Two-helix minibinder design against a 2-oxoacid:ferredoxin oxidoreductase gamma subunit

The site on the bacterial 2-oxoacid:ferredoxin oxidoreductase subunit gamma posed a problem of mixed chemistry. Prolines, methionines and aromatic rings lay beside exposed backbone and polar side chains, so a binder had to cover greasy surface while compensating polar groups for the water they lost. Nothing was measured at the bench: all structures and effects on binding were computed predictions.

Target sequence: MLQEIMFSGFGGQGVLTIAKNLAYTAMLEGKQTCWMPTYGPEMRGGTCGCTVSVSDQPVSSPILERYSTVVALNQPSLDKYEPKVNPGGLLIWESTNIHHGPKRTDIKCVAIPAYDEANKLGNPLMMGMILLGAFIQKTDAISIEGVINGLKKTLPARRHDLIPLNEQALRRGFELAEQIK

Starting minibinder, 65 residues: SKEKIKKDMKIFLKYMEYFKRLIKKYEYKVYKDPDNDAYKTLLQGAKWNYDQKKKSYNKAKKMLQ

Predicted complex (target, then binder):
Amino acid sequence: MLQEIMFSGFGGQGVLTIAKNLAYTAMLEGKQTCWMPTYGPEMRGGTCGCTVSVSDQPVSSPILERYSTVVALNQPSLDKYEPKVNPGGLLIWESTNIHHGPKRTDIKCVAIPAYDEANKLGNPLMMGMILLGAFIQKTDAISIEGVINGLKKTLPARRHDLIPLNEQALRRGFELAEQIK
Amino acid sequence: SKEKIKKDMKIFLKYMEYFKRLIKKYEYKVYKDPDNDAYKTLLQGAKWNYDQKKKSYNKAKKMLQ
């Protein structure tokens, strides 16, 4: 298994947190992984990005220019990274606030209204976990149980009361993706 | 196989060399601009990636012995 993922959106949308949770969980599940945040001129237009690689085998380079999966949280990210999805790859996009969907027909496009779903859960900060749940459903790169175990290890004890909501968000995103063929 | 383990170790060393350079780069940038959270995040990432490849390298080295 090899996943080379770009997460991209605006700063403050939790892009780095989603990517870090994925990489940390992959490490706990014994996978080879890299976590590479991106800032600076190549992210012009106010976008923030992070790449994650997850593999059963060592990957020859940490630097990625094309992706097996893109998760786009805003319109500029979708426009920039749709062309960079490998043929037959996966594009997950946040459909509440993105008004012009992807145009490619050679990849799997998965529209997840993650912002609206997070608001229904009572916490818009859950958007990232919903998108991660959808990613897990489509790729099986890591497990939901692995993410929950990772949160128990990374969150301070006083914040462990947030874990049930994070699990609910992950499972909701998984469910939404499952409905899309 | 011993040949695959040796190939993997070379890959891990290349990663470690790359991230070691990034650590030095971002340590300098954090030193010059200590309130810049972006440089702190980049440094954290480089350190984490270096540590993971070092662990993988050491595991592979033990498998050859």

The binder's first helix followed a target loop, with binder Asp8, Ile11 and Phe12 gathered around target Pro58, and binder Tyr15, Tyr18 and Phe19 around target Pro62. The second helix lay against the target strand running from Gln32 to Pro37. Each step mutated the incumbent, the best design up to that point, and all mutations were in the binder.

Step 1, Phe12Leu with Leu22Ile, underperformed the starting design in silico by a wide margin. Binder Phe12 had rested against target Gln32 and Pro58, whereas Leu22 had only grazed target Met36. The variant could not be placed reliably, so its contacts were unknown. Aromatic faces stack well on proline, and losing the ring may have mattered, although the β-branched isoleucine could also have unsettled the helix.

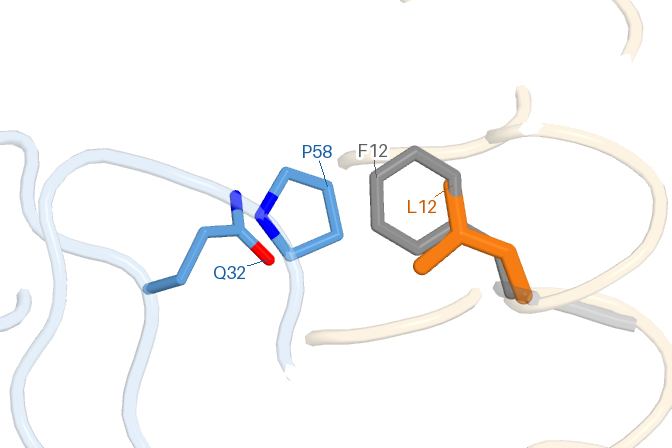
Phe12Leu is shown near target Gln32 and Pro58, with the variant overlaid on the earlier pose, the old side chain gray, the new one orange and target residues blue. These views use one predicted model apiece and draw its polar contacts as dashes; the description keeps to bonds found in a majority of the models.

Step 2 combined Tyr15Met with Asn49Tyr and also fell far short. Binder Tyr15 had lain against target Cys34, Val59, Ser61 and Pro62, hydrogen bonding to the backbone of Val59 and Ser61. Binder Asn49 had touched target Cys34 and bonded to the backbone of Trp35. No dependable binding mode emerged, perhaps because backbone anchors on both helices had been disturbed together.

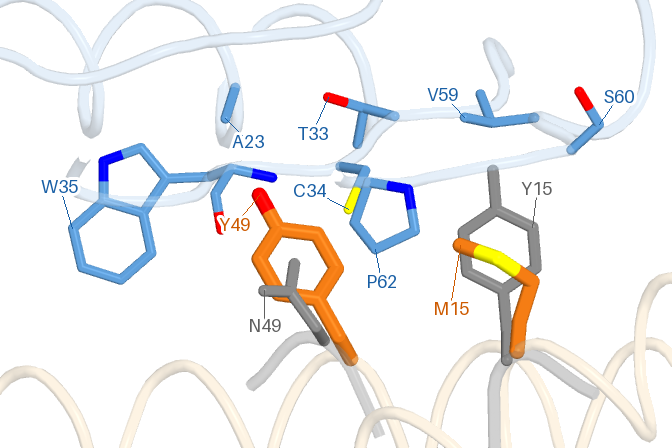
Tyr15Met and Asn49Tyr are shown with target Cys34, Trp35, Val59 and Pro62.

In step 3, Phe12Trp with Ala38Ile underperformed the incumbent. Tryptophan preserved the packing on target Gln32 and Pro58 and added a hydrogen bond to Gln32, while isoleucine met target Tyr39 as alanine had. However, binder Lys53 left target Gln32 for the Thr33 backbone, binder Ser56 lost its own bond to Gln32, and binder Asn49 came away from target Cys34. The indole may have displaced existing partners of Gln32, but neither mutation could be blamed alone.

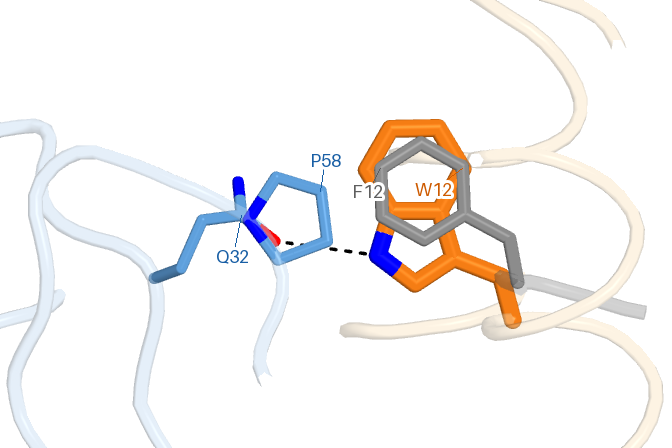
Phe12Trp is shown beside target Gln32 and Pro58.

Phe19Gly and Ala38Leu, tried in step 4, underperformed badly. Binder Phe19 had spanned target Cys34, Met36 and Pro62, linking strand and loop, and Ala38 had sat against target Tyr39. The variant's position on the target was uncertain. Glycine removes a side chain and weakens a helix, which made it the likelier cause, though the leucine was not tested separately.

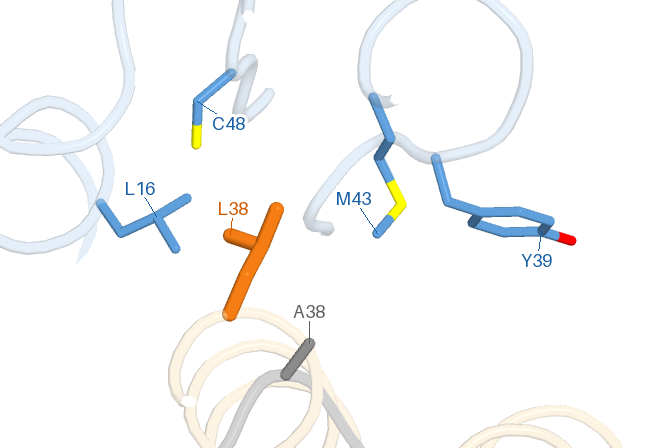
Ala38Leu is shown among target Leu16, Tyr39, Met43 and Cys48.

Step 5 paired Phe12Trp with Tyr15His and roughly matched the incumbent, which stayed in place. Tryptophan again bonded to target Gln32. Histidine bonded to the backbone of target Val59 and Ser60 and packed against Val59 and Pro62, giving up tyrosine's contacts with Cys34 and Ser61. A smaller polar residue thus seemed able to serve at position 15, at least alongside this tryptophan.

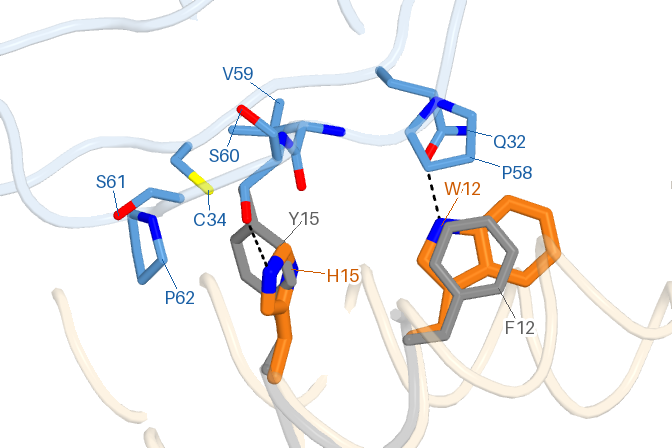
Tyr15His and Phe12Trp are shown with target Gln32, Cys34 and the loop from Pro58 to Pro62.

With Tyr15Trp and Trp48Gln, step 6 heavily underperformed in silico. Binder Trp48 had covered a patch formed by target Ala23 and Met27 on a helix and Thr33 and Trp35 on the strand. No trustworthy complex was obtained. Glutamine was probably a poor cover for that largely nonpolar patch, and tryptophan at 15 may have been unable to reproduce tyrosine's bonds to the loop.

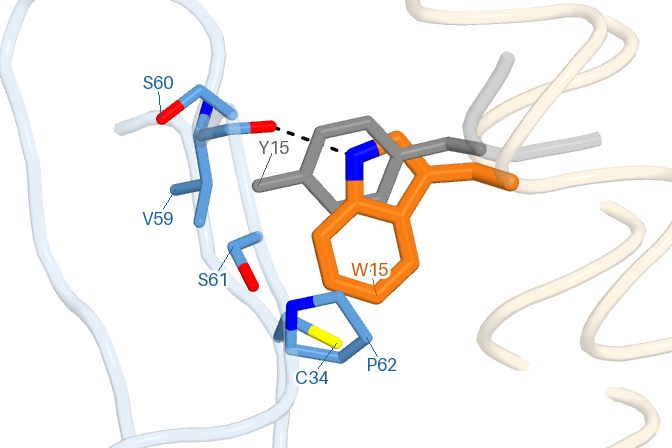
Tyr15Trp is shown with target Cys34 and Val59 through Pro62.

Step 7 introduced Gly45Val and Asn49Thr, and it too finished far behind. Binder Gly45 had just brushed target Trp35, the residue whose backbone Asn49 engaged. With no reliable placement of the variant, the cause could only be inferred. Threonine might have been too short for that bond, valine might have crowded the strand, and both are β-branched residues that sit uneasily in helices.

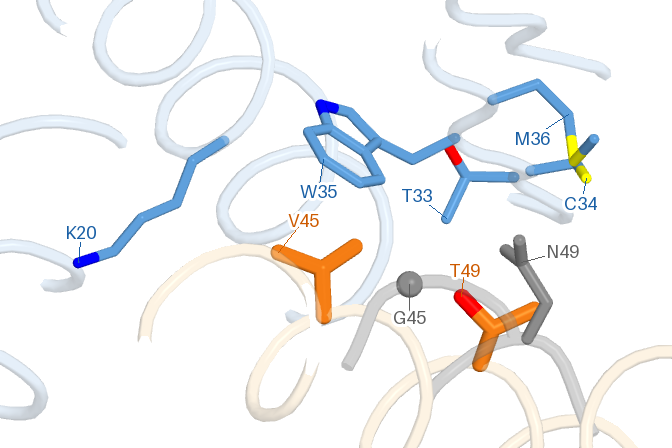
Asn49Thr and Gly45Val are shown with target Lys20 and Thr33 through Met36.

Step 8 introduced Lys14Arg and Tyr15Asn, and it outperformed the incumbent in silico by a large margin. Binder Lys14 had made no lasting contact, but arginine hydrogen bonded to the backbone of target Ser60. Asparagine kept the bond to the target Val59 backbone while shedding tyrosine's packing and its bond to Ser61. Elsewhere, binder Lys53 moved from target Gln32 to the Thr33 backbone and binder Asn49 left target Cys34, shifts that had also occurred in steps 3 and 5 without a net gain. Guanidinium and amide groups are good partners for exposed backbone, which plausibly explained the improvement, though their shares were not separated. Both mutations were carried forward.

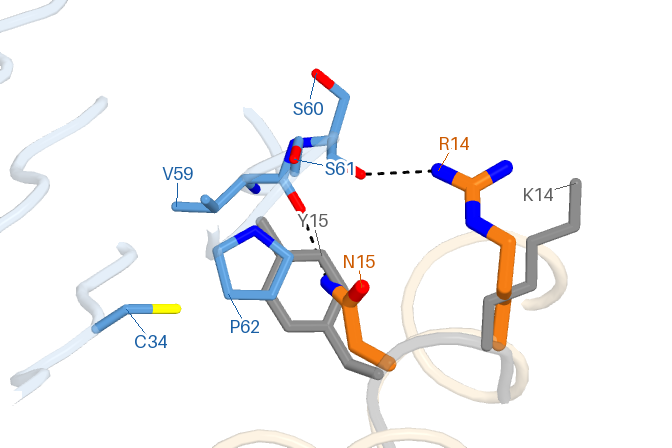
Tyr15Asn and Lys14Arg are shown with target Cys34, Val59, Ser60, Ser61 and Pro62.

Ala38Gly with Leu42Gln, in step 9, came out about level with the new incumbent and was not kept. Glycine nearly lost alanine's contact with target Tyr39. Glutamine retained leucine's packing on target Pro37 and added a hydrogen bond to its backbone. A small loss and a small gain may have cancelled, or neither may have mattered much.

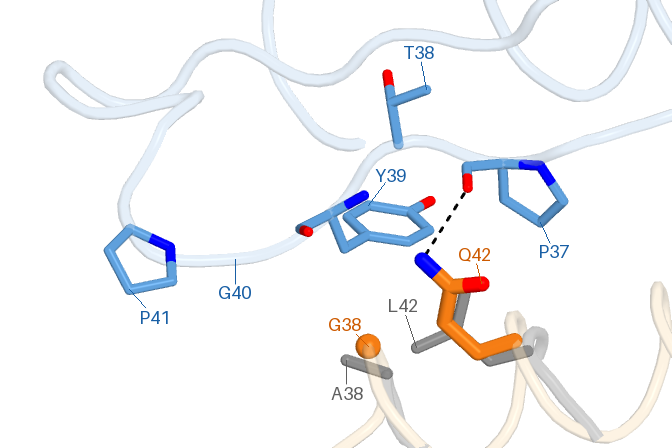
Leu42Gln and Ala38Gly are shown along target Pro37 through Pro41.

In step 10, Gln44Glu and Lys53Gln outperformed the incumbent and were adopted. Binder Gln44 had only skimmed target Lys20 and Trp35, whereas glutamate formed a salt bridge with the lysine and lay against the tryptophan. Gln53 gave up lysine's bond to the target Thr33 backbone and kept only marginal contact. Binder Tyr18 picked up target Met36, and target Cys34 regained binder Asn49 while losing Phe19. The new charge pair was the most evident explanation, but it was not isolated.

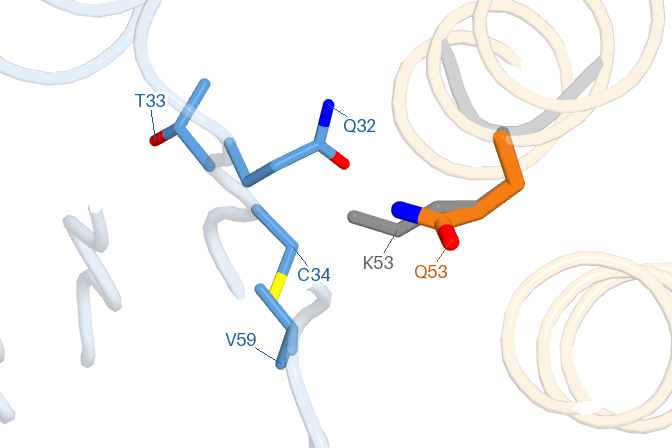
Lys53Gln is shown near target Gln32, Thr33, Cys34 and Val59.

Step 11, Thr41Asn with Gly45Ala, outperformed that design in turn and became the incumbent. Asparagine kept threonine's contact with target Leu16 and its hydrogen bond to target Tyr39, but no longer packed on Trp35 or Tyr39. Where glycine had scarcely reached the strand, alanine's methyl group nestled against target Trp35, Met36 and Pro37. The binder's own Tyr39 moved from target Pro41 to Met43, binder Leu42 gained target Tyr39, and binder Tyr18 lost target Met36. Filling a small gap with a good helix former probably helped, although the asparagine may have contributed.

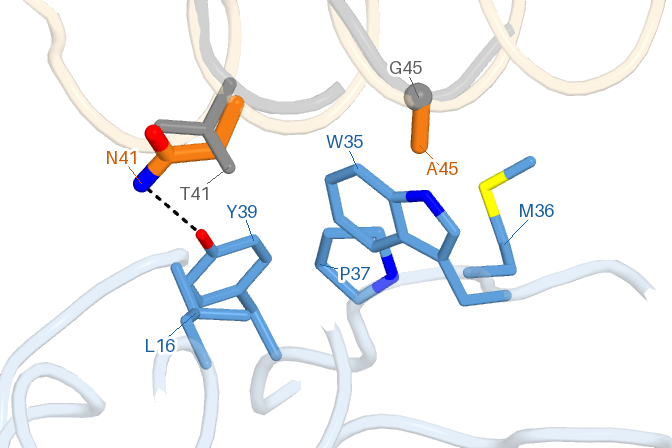
Thr41Asn and Gly45Ala are shown with target Leu16, Trp35, Met36, Pro37 and Tyr39.

Step 12 brought Glu44Asp and Asn49Asp, which underperformed severely. The binder shifted, and Asp44, a methylene shorter than glutamate, held neither target Lys20 nor Trp35. Asp49 still hydrogen bonded to target Trp35, but asparagine's backbone bond and Cys34 contact were gone. Binder Asn41 also lost its bond to target Tyr39, and binder Ala45 and Gln52 parted from target Met36 and Met27, respectively. The result suggested that charge at 44 needed sufficient reach, and that position 49 might need the amide donor that aspartate lacks.

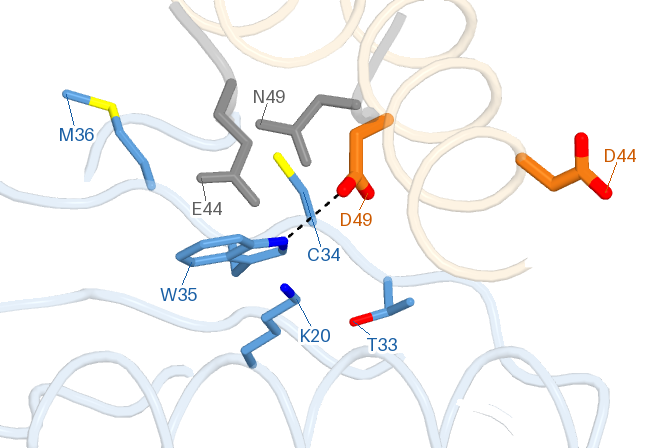
Asn49Asp and Glu44Asp are shown with target Lys20 and Thr33 through Met36.

Phe19Met and Ala46Glu left step 13 far below the incumbent. The binder took up a different pose, in which methionine had no stable partner in place of phenylalanine's contacts with target Cys34, Met36 and Pro62. Position 46, formerly at the fringe of target Met36, now formed a salt bridge with target Lys20. The extra acid may have drawn the binder out of register once the aromatic anchor was gone, so a new salt bridge was no guarantee of a gain.

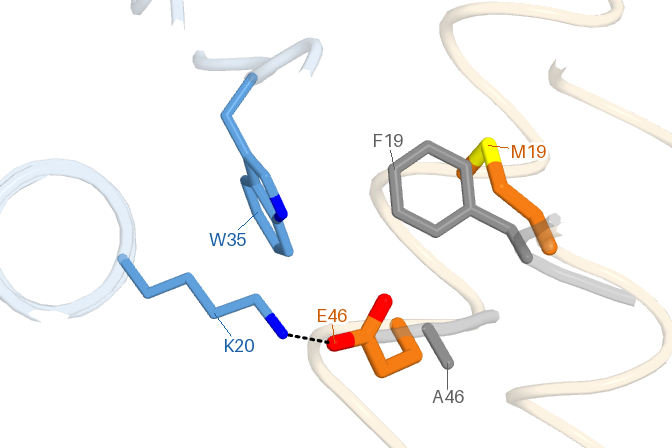
Phe19Met and Ala46Glu are shown with target Lys20 and Trp35, with the old binder overlaid on the new pose.

Step 14, Glu44Leu with Ala45Ile, greatly underperformed in silico. No credible placement was found. Leucine could not replace glutamate's salt bridge to target Lys20, and isoleucine was probably too bulky for alanine's niche against target Trp35, Met36 and Pro37. That reading agreed with the valine in step 7, though both cases involved a second mutation.

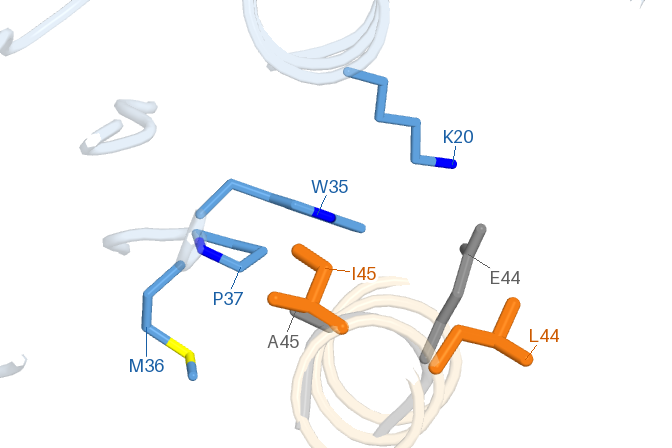
Ala45Ile and Glu44Leu are shown with target Lys20, Trp35, Met36 and Pro37, with the variant overlaid on the earlier pose.

In step 15, Lys6Leu and Trp48Phe made no appreciable difference, and the incumbent was retained. Position 6 had no persistent target contact in either form. Phenylalanine covered target Ala23, Met27, Thr33 and Trp35 as tryptophan had, although binder Ala45 lost touch with target Met36. The patch appeared to accept either aromatic ring.

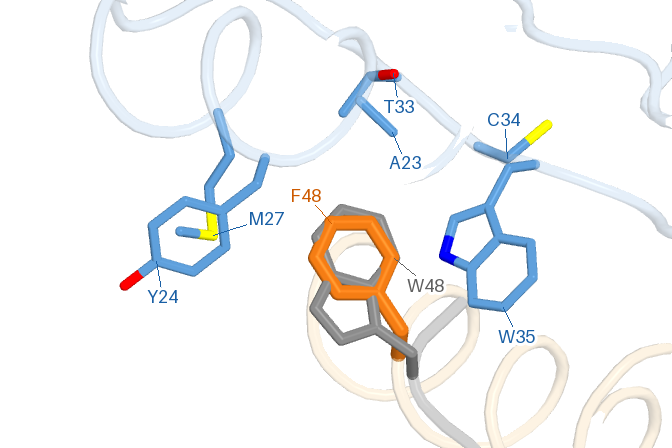
Trp48Phe is shown against target Ala23, Tyr24, Met27 and Thr33 through Trp35.

Step 16 combined Ala38Trp with Asn49Leu and underperformed by a wide margin. Tryptophan extended alanine's contact with target Tyr39 to target Leu16 and Cys48. Leucine packed on target Thr33 and Trp35, but lacked asparagine's backbone bond. Binder Gln52 gained a bond to the target Thr33 backbone, while binder Asn41 lost its bond to target Tyr39, and binder Tyr39 and Glu44 stopped packing on target Met43 and Trp35, respectively. The added nonpolar contact apparently did not repay these losses.

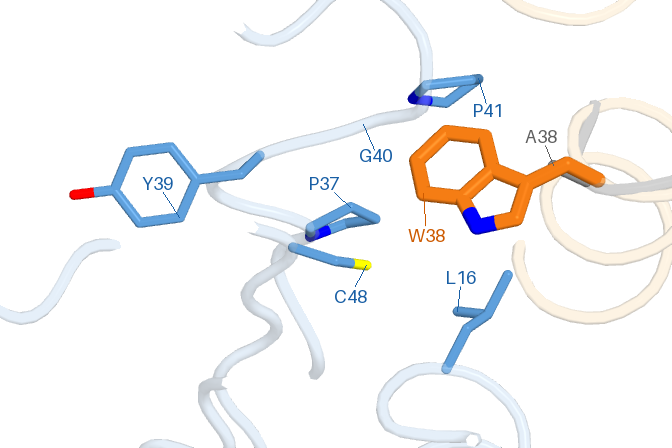
Ala38Trp is shown with target Leu16, Pro37, Tyr39 and Cys48, with the old binder overlaid on the new pose.

The best design overall was the one from step 11, which far outperformed the start in silico and had a confidently predicted interface. It carried Lys14Arg, Tyr15Asn, Thr41Asn, Gln44Glu, Gly45Ala and Lys53Gln.

Final sequence: SKEKIKKDMKIFLRNMEYFKRLIKKYEYKVYKDPDNDAYKNLLEAAKWNYDQQKKSYNKAKKMLQ

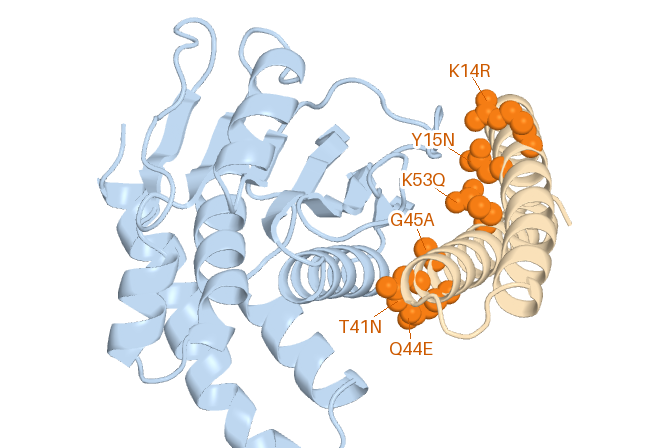
The whole final complex is shown with the target pale blue, the binder pale orange and side chains that differ from the start as orange spheres.

Because mutations always came in pairs, preferences at single positions remained inferences. On the first helix, the predictions favored hydrogen-bonding side chains at 14 and 15, with arginine and asparagine addressing the backbone of target Ser60 and Val59. These were flanked by aromatic rings, at 12 against target Pro58 and at 18 and 19 around target Pro62. On the second helix, they favored a small polar residue at 41 for target Tyr39, glutamate at 44 to reach target Lys20, alanine at 45 against the strand, tryptophan or phenylalanine at 48, and asparagine at 49 for the target Trp35 backbone.

The predictions argued against replacing binder Asn49, since every variant that did so fared far worse. They also disfavored removing the rings at 12, 19 or 48, putting β-branched bulk at 45, shortening or removing the acid at 44, adding an acid at 46, and enlarging Ala38. The best predicted binding came from aromatic cover on the nonpolar patches, combined with polar side chains of suitable length to meet the target's exposed backbone and its Lys20.